Researcher: How does a nanobody grip a site where helix leucines lie beside a strand offering backbone hydrogen bonds? The target is an oomycete diphosphoinositol-polyphosphate diphosphatase: MSSYEKTLIPPLNFSMVDAGVYRSGYPNKKNHSFLRQLGLRSILYLCHQPLRADNLLFFQENGIQIFHCPIDGNKEPFIGIDPEAMAGALRHLLDPSNHPILVHCTKGTHRTGCVIGCYRKIQYWSLTSIIDEYCRFAGPRMRLLDQQFIEFFS

The starting nanobody, numbered sequentially rather than by an antibody scheme, is: QVQLQESGGGLVQAGGSLRLSCAASGRTSSLNIIGWFRQAPGKEREFVTAINWGNDNTNYADSVKGRFTISRDNAKNTAYLQMNSLKPEDTAVYYCAGFAFRAGSPTYIYVYWGQGTQVTVSS

Structure prediction before any mutation:
Amino acid sequence: MSSYEKTLIPPLNFSMVDAGVYRSGYPNKKNHSFLRQLGLRSILYLCHQPLRADNLLFFQENGIQIFHCPIDGNKEPFIGIDPEAMAGALRHLLDPSNHPILVHCTKGTHRTGCVIGCYRKIQYWSLTSIIDEYCRFAGPRMRLLDQQFIEFFS
Amino acid sequence: QVQLQESGGGLVQAGGSLRLSCAASGRTSSLNIIGWFRQAPGKEREFVTAINWGNDNTNYADSVKGRFTISRDNAKNTAYLQMNSLKPEDTAVYYCAGFAFRAGSPTYIYVYWGQGTQVTVSS
Repeated sequence: MSSYEKTLIPPLNFSMVDAGVYRSGYPNKKNHSFLRQLGLRSILYLCHQPLRADNLLFFQENGIQIFHCPIDGNKEPFIGIDPEAMAGALRHLLDPSNHPILVHCTKGTHRTGCVIGCYRKIQYWSLTSIIDEYCRFAGPRMRLLDQQFIEFFS
Repeated sequence: QVQLQESGGGLVQAGGSLRLSCAASGRTSSLNIIGWFRQAPGKEREFVTAINWGNDNTNYADSVKGRFTISRDNAKNTAYLQMNSLKPEDTAVYYCAGFAFRAGSPTYIYVYWGQGTQVTVSS
């Protein structure tokens, strides 16, 4: 008897950062079966807009804690990422009791990339390796201000 | 503590319309979102639509976009689901759900459910 293969659809730009640390863009209903298999304890949500009701119900029904830590994107000339907001997000990400954790924003590139970049800096990765990872997800839409933020984050 | 009561369900011919109501009572000031979900026999419950209570932002499942409209009457603490161009596959028990959450880290979410109202669309 041939085995039945279920198609599980990950969210946009999904990747494993470390064991128990994941990143992505904003999930939708078709991603819920995939996310359930990760056994998430929490999510770290970086957008200002409230989570939509279908995701809220999914997280609540699966016992997934929500850390809502809005971070403004780096925008010229007057808006940059608030370092205190970044530090707050990182405290949740670095706490192993919150793992498995999913870090996500709209597309999973810029704000998520900055959070993961700063996380790698805490792990003592070289700046070259950190920027390579950021650019792998941001692609042609990479931002110099994001790279500068990561470089000077302490 | 929030109680939700649906009304307006019934039998309608394909292509017809129905309007569902969800009246909220109790500590309604704690509600952040009112949404509609539906469940057909033998199927999983699915999301239909929701409205953010504070700013009237709405979202819709792809299967109902352009046919269903959610709205609210703040004075009556009531959300409405206008269902147009109904199809037999819209047949289900429709549930109103209220989402209350307390700001904090982590955010706590409470979901309140109505009893459900049957919508049957005949061909």

Modeller: All structures and outcomes here are computed, not measured. Initially, the binder's CDR3 covers target Leu56 and Leu57 and pairs with the strand at Ile66, while its framework also meets the helix. Each variant is compared with the incumbent, the best design so far.

Researcher: What about Phe101Tyr with Ile109Pro, both in CDR3? Phe101 has no steady contact; Ile109 touches target Leu56, Gln60 and Ile66.

Modeller: Predicted affinity is higher, making this the incumbent. Tyr101 reaches target Leu51, Leu56 and His68, and Pro109 keeps the isoleucine's partners, perhaps stiffening the loop. Binder Tyr108 gains target Ile64 and Gln65, though Ser105 loses its hydrogen bond to target His92.

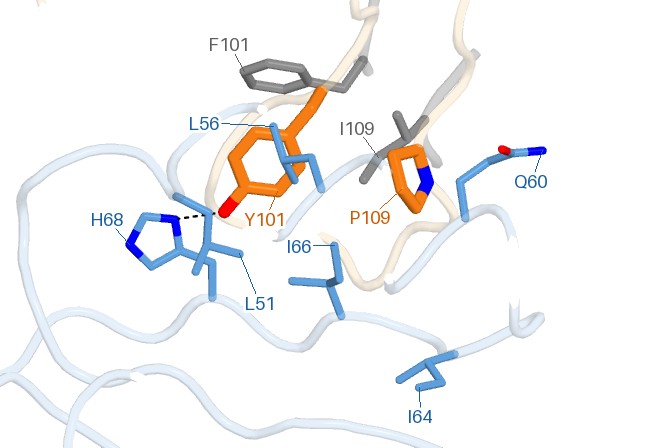
Ile109Pro and Phe101Tyr near target Leu56, Ile66 and His68, with old side chains gray, new ones orange and target residues blue. Here and below, any dashes link polar atoms that lie close in one sampled model; the text counts only contacts that most of the models share.

Researcher: And Tyr101Met with Pro106Trp? Tyr101 has those contacts, and Pro106 rests on target Gln65 and Phe67.

Modeller: The pair is computed to be strongly unfavorable. No reliable pose emerges, so either ring loss or added bulk could be responsible.

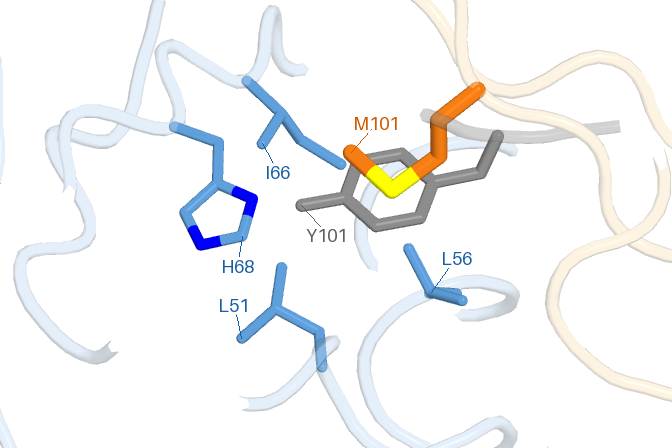
Tyr101Met near target Leu51, Leu56 and His68.

Researcher: Phe99Arg with Tyr108Leu? In CDR3, Phe99 covers target Ala53, Leu56 and Leu57, while Tyr108 lies along target Gly63, Ile64 and Gln65.

Modeller: This comes out far behind in the prediction, with its placement uncertain. A charge plausibly suits that nonpolar helix face poorly.

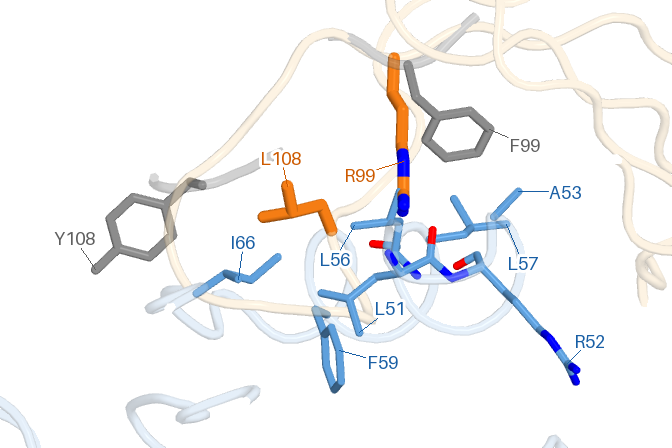
Phe99Arg and Tyr108Leu, overlaid on the incumbent's pose, near target Leu56, Leu57 and Ile66.

Researcher: Phe99Leu with Pro109Asp? Both existing residues touch target Leu56.

Modeller: Predicted affinity is much lower, and the pose is unresolved. Leucine offers less surface, and burying aspartate would probably be costly.

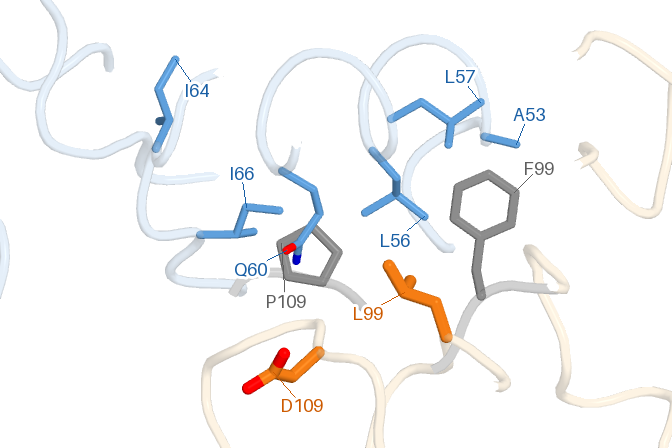
Phe99Leu and Pro109Asp near target Leu56, Leu57 and Ile66.

Researcher: Pro106Met with Tyr108Ser, which both replace neighbors of target Gln65?

Modeller: The calculation strongly disfavors them and finds no dependable pose. Losing both rings may loosen the loop's fit along the strand.

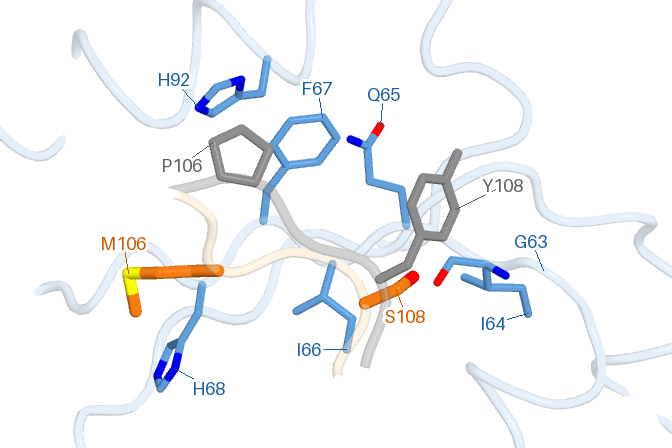
Pro106Met and Tyr108Ser, overlaid on the incumbent's pose, near target Gln65 and Phe67.

Researcher: Tyr101Val with Gly104Lys? Tyr101 touches target His68, and CDR3's Gly104 bonds to it backbone to backbone.

Modeller: They are predicted to weaken binding greatly, leaving no trustworthy pose. Valine has less reach, and lysine may not adopt glycine's backbone angles.

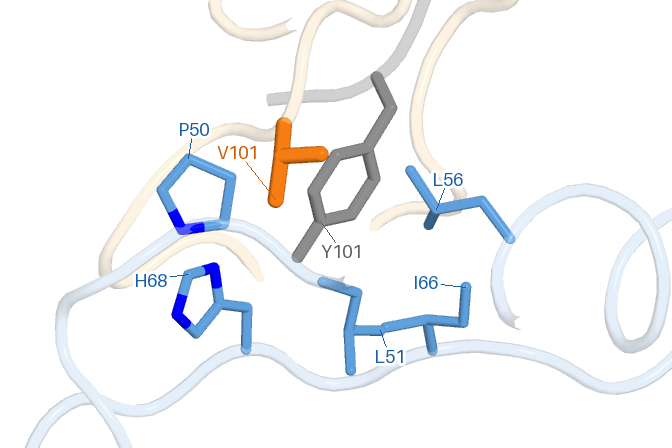
Tyr101Val near target Leu51, Leu56 and His68.

Researcher: Thr107Phe with Tyr110Thr, both in CDR3? Thr107 pairs with target Ile66's backbone; Tyr110 has no lasting contact.

Modeller: This variant comes out ahead in the prediction and becomes the incumbent. Phe107 keeps the backbone bond and adds packing against Ile66, which may help. Thr110 remains unengaged, and Tyr101 loses target Leu51.

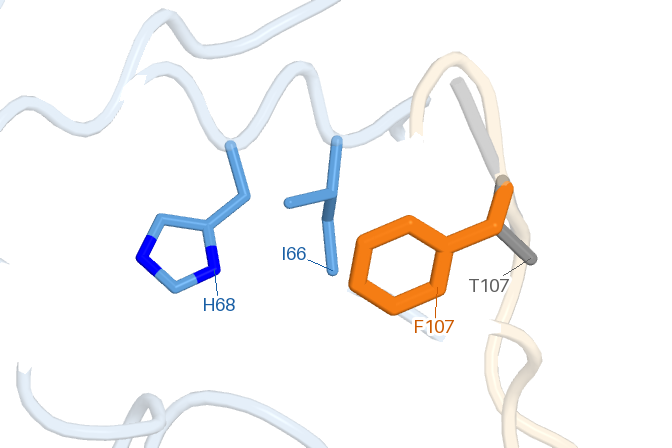
Thr107Phe near target Ile66 and His68.

Researcher: Phe107Asn with Pro109Tyr, where both current residues contact target Ile66?

Modeller: Predicted affinity is far lower, with no convincing pose. Tyrosine may be too large for proline's niche, though the asparagine could also contribute.

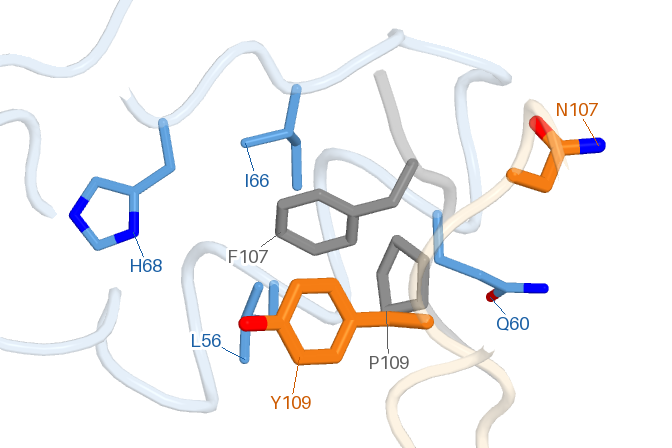
Pro109Tyr and Phe107Asn, overlaid on the incumbent's pose, near target Leu56, Gln60 and Ile66.

Researcher: Ser105Gly with Phe107Ser? Ser105 only grazes target Ile66, which Phe107 both bonds to and leans on.

Modeller: Predicted affinity is about unchanged, so the incumbent stays. Ser107 keeps only the backbone bond, Gly105 makes marginal contact, and Pro109 loses target Leu56. Possibly compensating, Tyr101 regains target Leu51 with a hydrogen bond, and binder Asn52 meets target Pro50. The ring at 107 appears dispensable here.

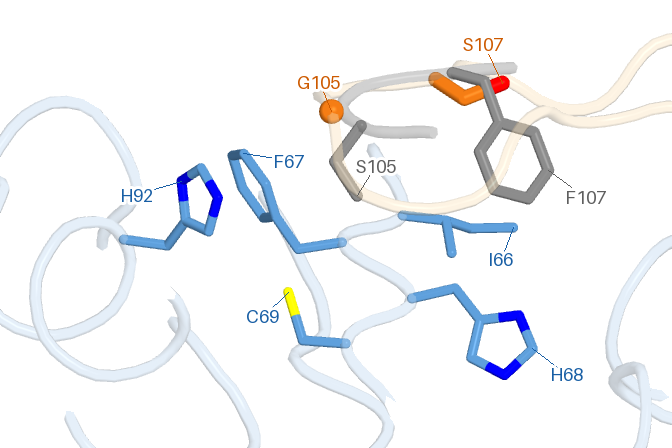
Phe107Ser and Ser105Gly near target Ile66, Phe67 and His68.

Researcher: Phe99Met with Pro109Val? Between them, the present residues cover target Ala53, Leu56, Leu57, Gln60 and Ile66.

Modeller: These are computed to be highly unfavorable. Met99 misses Leu57, Val109 merely brushes Leu56 and Gln60, and Tyr108 leaves the strand. Polar contacts gained elsewhere apparently cannot replace that packing.

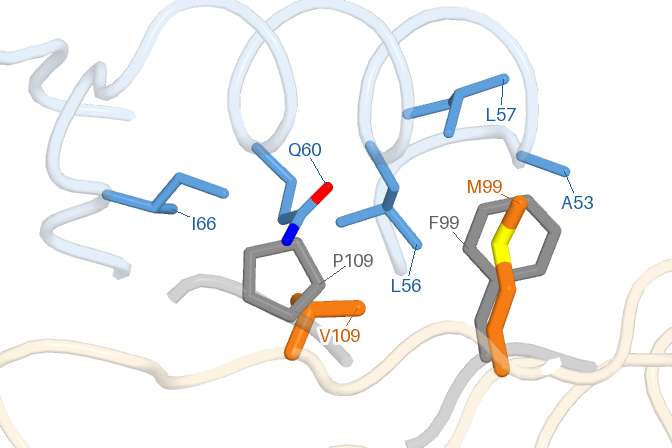
Phe99Met and Pro109Val near target Leu56, Leu57 and Gln60.

Researcher: Asn52Ile in CDR2, with Pro106Leu? Binder Asn52 skims target Pro50, and Pro106 sits on target Phe67.

Modeller: The variant falls far behind in the prediction. Yet Ile52 packs against Pro50, and Leu106 against Gln65 and Phe67. Tyr108 loses target Gly63 but hydrogen-bonds to Gln65. The contacts do not explain the drop.

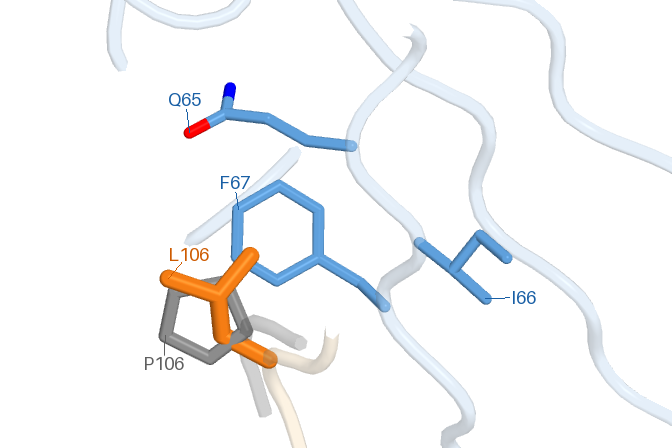
Pro106Leu near target Gln65, Ile66 and Phe67.

Researcher: Phe99Trp with Pro106Trp, at the residues covering the target's helix leucines and Phe67, respectively?

Modeller: They are heavily disfavored by the calculation, and no pose is credible. Either indole may be too bulky.

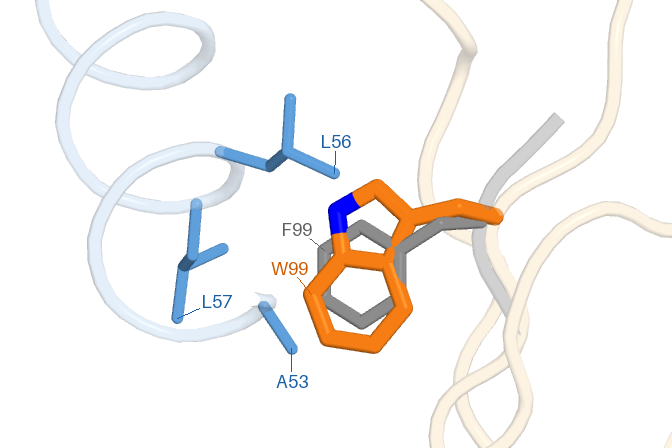
Phe99Trp, overlaid on the incumbent's pose, near target Ala53, Leu56 and Leu57.

Researcher: Phe99Met with Phe107Lys, replacing the rings on the target's helix and Ile66?

Modeller: Predicted affinity is much lower. Lys107 retains only the backbone bond, Met99 again misses target Leu57, and binder Val111 loses it too. Since serine at 107 is tolerated alongside Gly105, uncovering Leu57 is a plausible cause, though lysine's charge may matter.

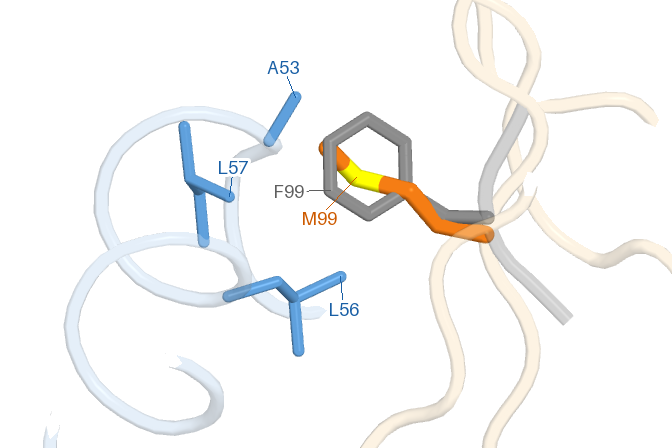
Phe99Met near target Ala53, Leu56 and Leu57.

Researcher: Ile33Trp in CDR1, with Phe107Leu? Ile33 lightly touches target Leu51, Ala53 and Leu56; Phe107 lies on target Ile66.

Modeller: The pair is predicted to weaken binding sharply. Without a reliable pose, crowding by tryptophan is only a guess.

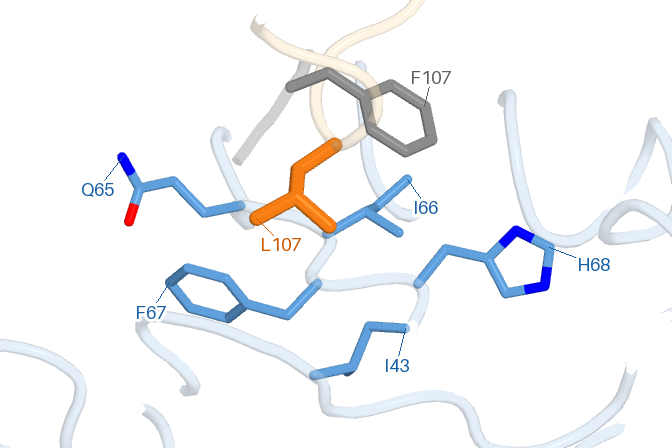
Phe107Leu, overlaid on the incumbent's pose, near target Ile66 and His68.

Researcher: Ile33Val with CDR2's Ala50Tyr? Both binder residues just reach target Ala53.

Modeller: This is computed to be very unfavorable, and the pose is indeterminate. Tyrosine may not fit where alanine does.

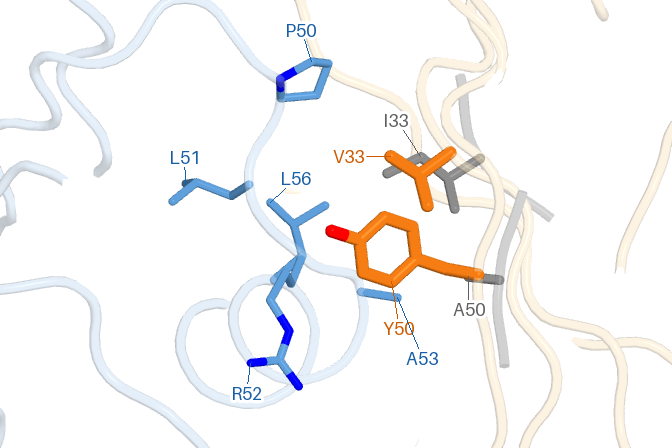
Ile33Val and Ala50Tyr near target Leu51, Ala53 and Leu56.

Researcher: Ser105Gly with Pro106Val? Ser105 grazes target Ile66, and Pro106 contacts target Phe67.

Modeller: The calculation favors this variant, which becomes the incumbent. Gly105 pairs with target His68's backbone, and Val106 covers Gln65 and Phe67. Tyr101 adds target Pro50 and Leu51 and a hydrogen bond to His68. A more pliable loop may follow the strand better, but neither substitution is isolated.

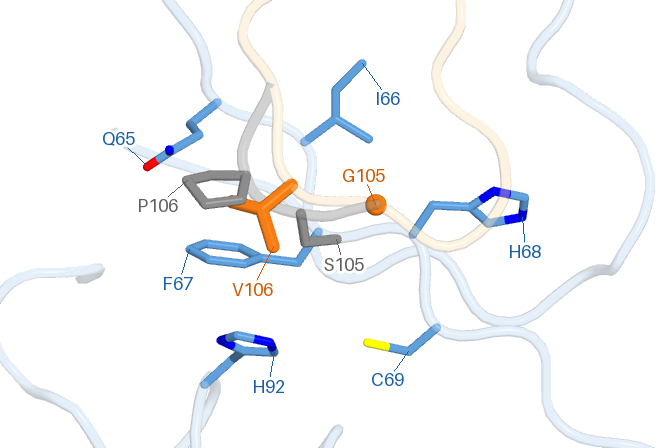
Pro106Val and Ser105Gly near target Gln65, Phe67 and His68.

Researcher: Ile33Phe with Asn52Leu? Both binder residues skim target Pro50, and Ile33 also Leu51, Ala53 and Leu56.

Modeller: Predicted affinity is far lower. Both new side chains pack against Pro50, and Phe33 against Leu51 and Leu56 too, so the contacts leave this unexplained.

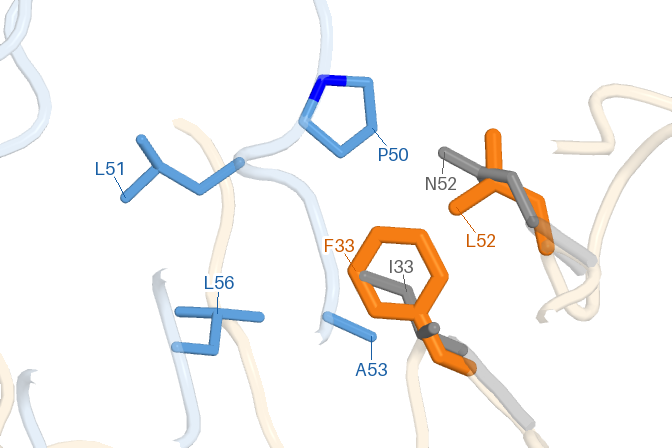
Ile33Phe and Asn52Leu near target Pro50, Leu51 and Leu56.

Researcher: Asn55Asp in CDR2, with Val106Gly? Asn55 has no steady partner; Val106 covers target Gln65 and Phe67.

Modeller: It comes out behind in the prediction. Asp55 stays unengaged, Gly106 hardly touches the strand, and backbone pairing with target His68 shifts from Gly105 to Gly104. Lost valine packing is a likely contributor.

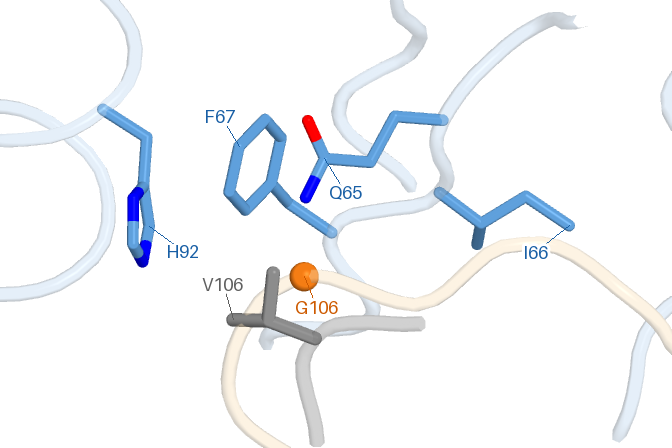
Val106Gly near target Gln65, Ile66 and Phe67.

Researcher: Which design is best overall?

Modeller: The one carrying Phe101Tyr, Ser105Gly, Pro106Val, Thr107Phe, Ile109Pro and Tyr110Thr. Its predicted affinity is far higher than the starting design's, and its modelled interface is confident: QVQLQESGGGLVQAGGSLRLSCAASGRTSSLNIIGWFRQAPGKEREFVTAINWGNDNTNYADSVKGRFTISRDNAKNTAYLQMNSLKPEDTAVYYCAGFAYRAGGVFYPTVYWGQGTQVTVSS

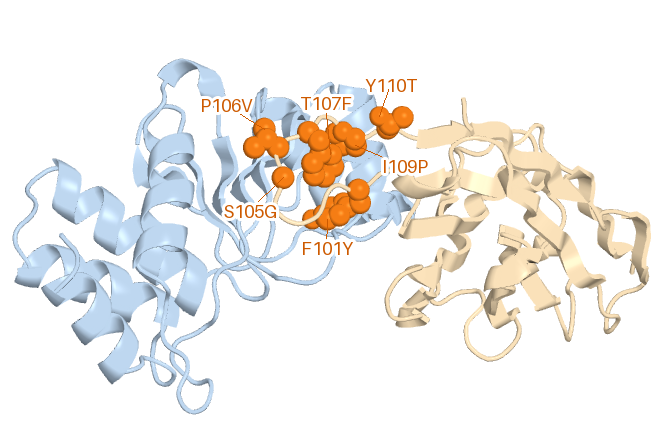
The final complex, with target pale blue, binder pale orange and substituted side chains as orange spheres.

Researcher: What does this target want from a binder?

Modeller: The predictions favor nonpolar cover for its helix: binder Phe99 over Ala53, Leu56 and Leu57, compact Pro109 against Leu56, Gln60 and Ile66, and support on Leu57 from binder Phe37, Val111 and Trp113. Along the target's strand, they favor backbone bonds from Gly104 and Gly105 to His68 and from position 107 to Ile66, where the binder's side chain seems more negotiable. Binder Val106 supplies modest bulk against Phe67, Tyr108 lies along Gly63 to Gln65, and Tyr101 bridges Leu51 and His68.

They disfavor variants that replace Phe99, Tyr101, Tyr108 or Pro109, put long side chains or glycine at 106, or add hydrophobic bulk at binder positions 33, 50 and 52. Because every substitution comes paired, these preferences for individual positions remain inferences.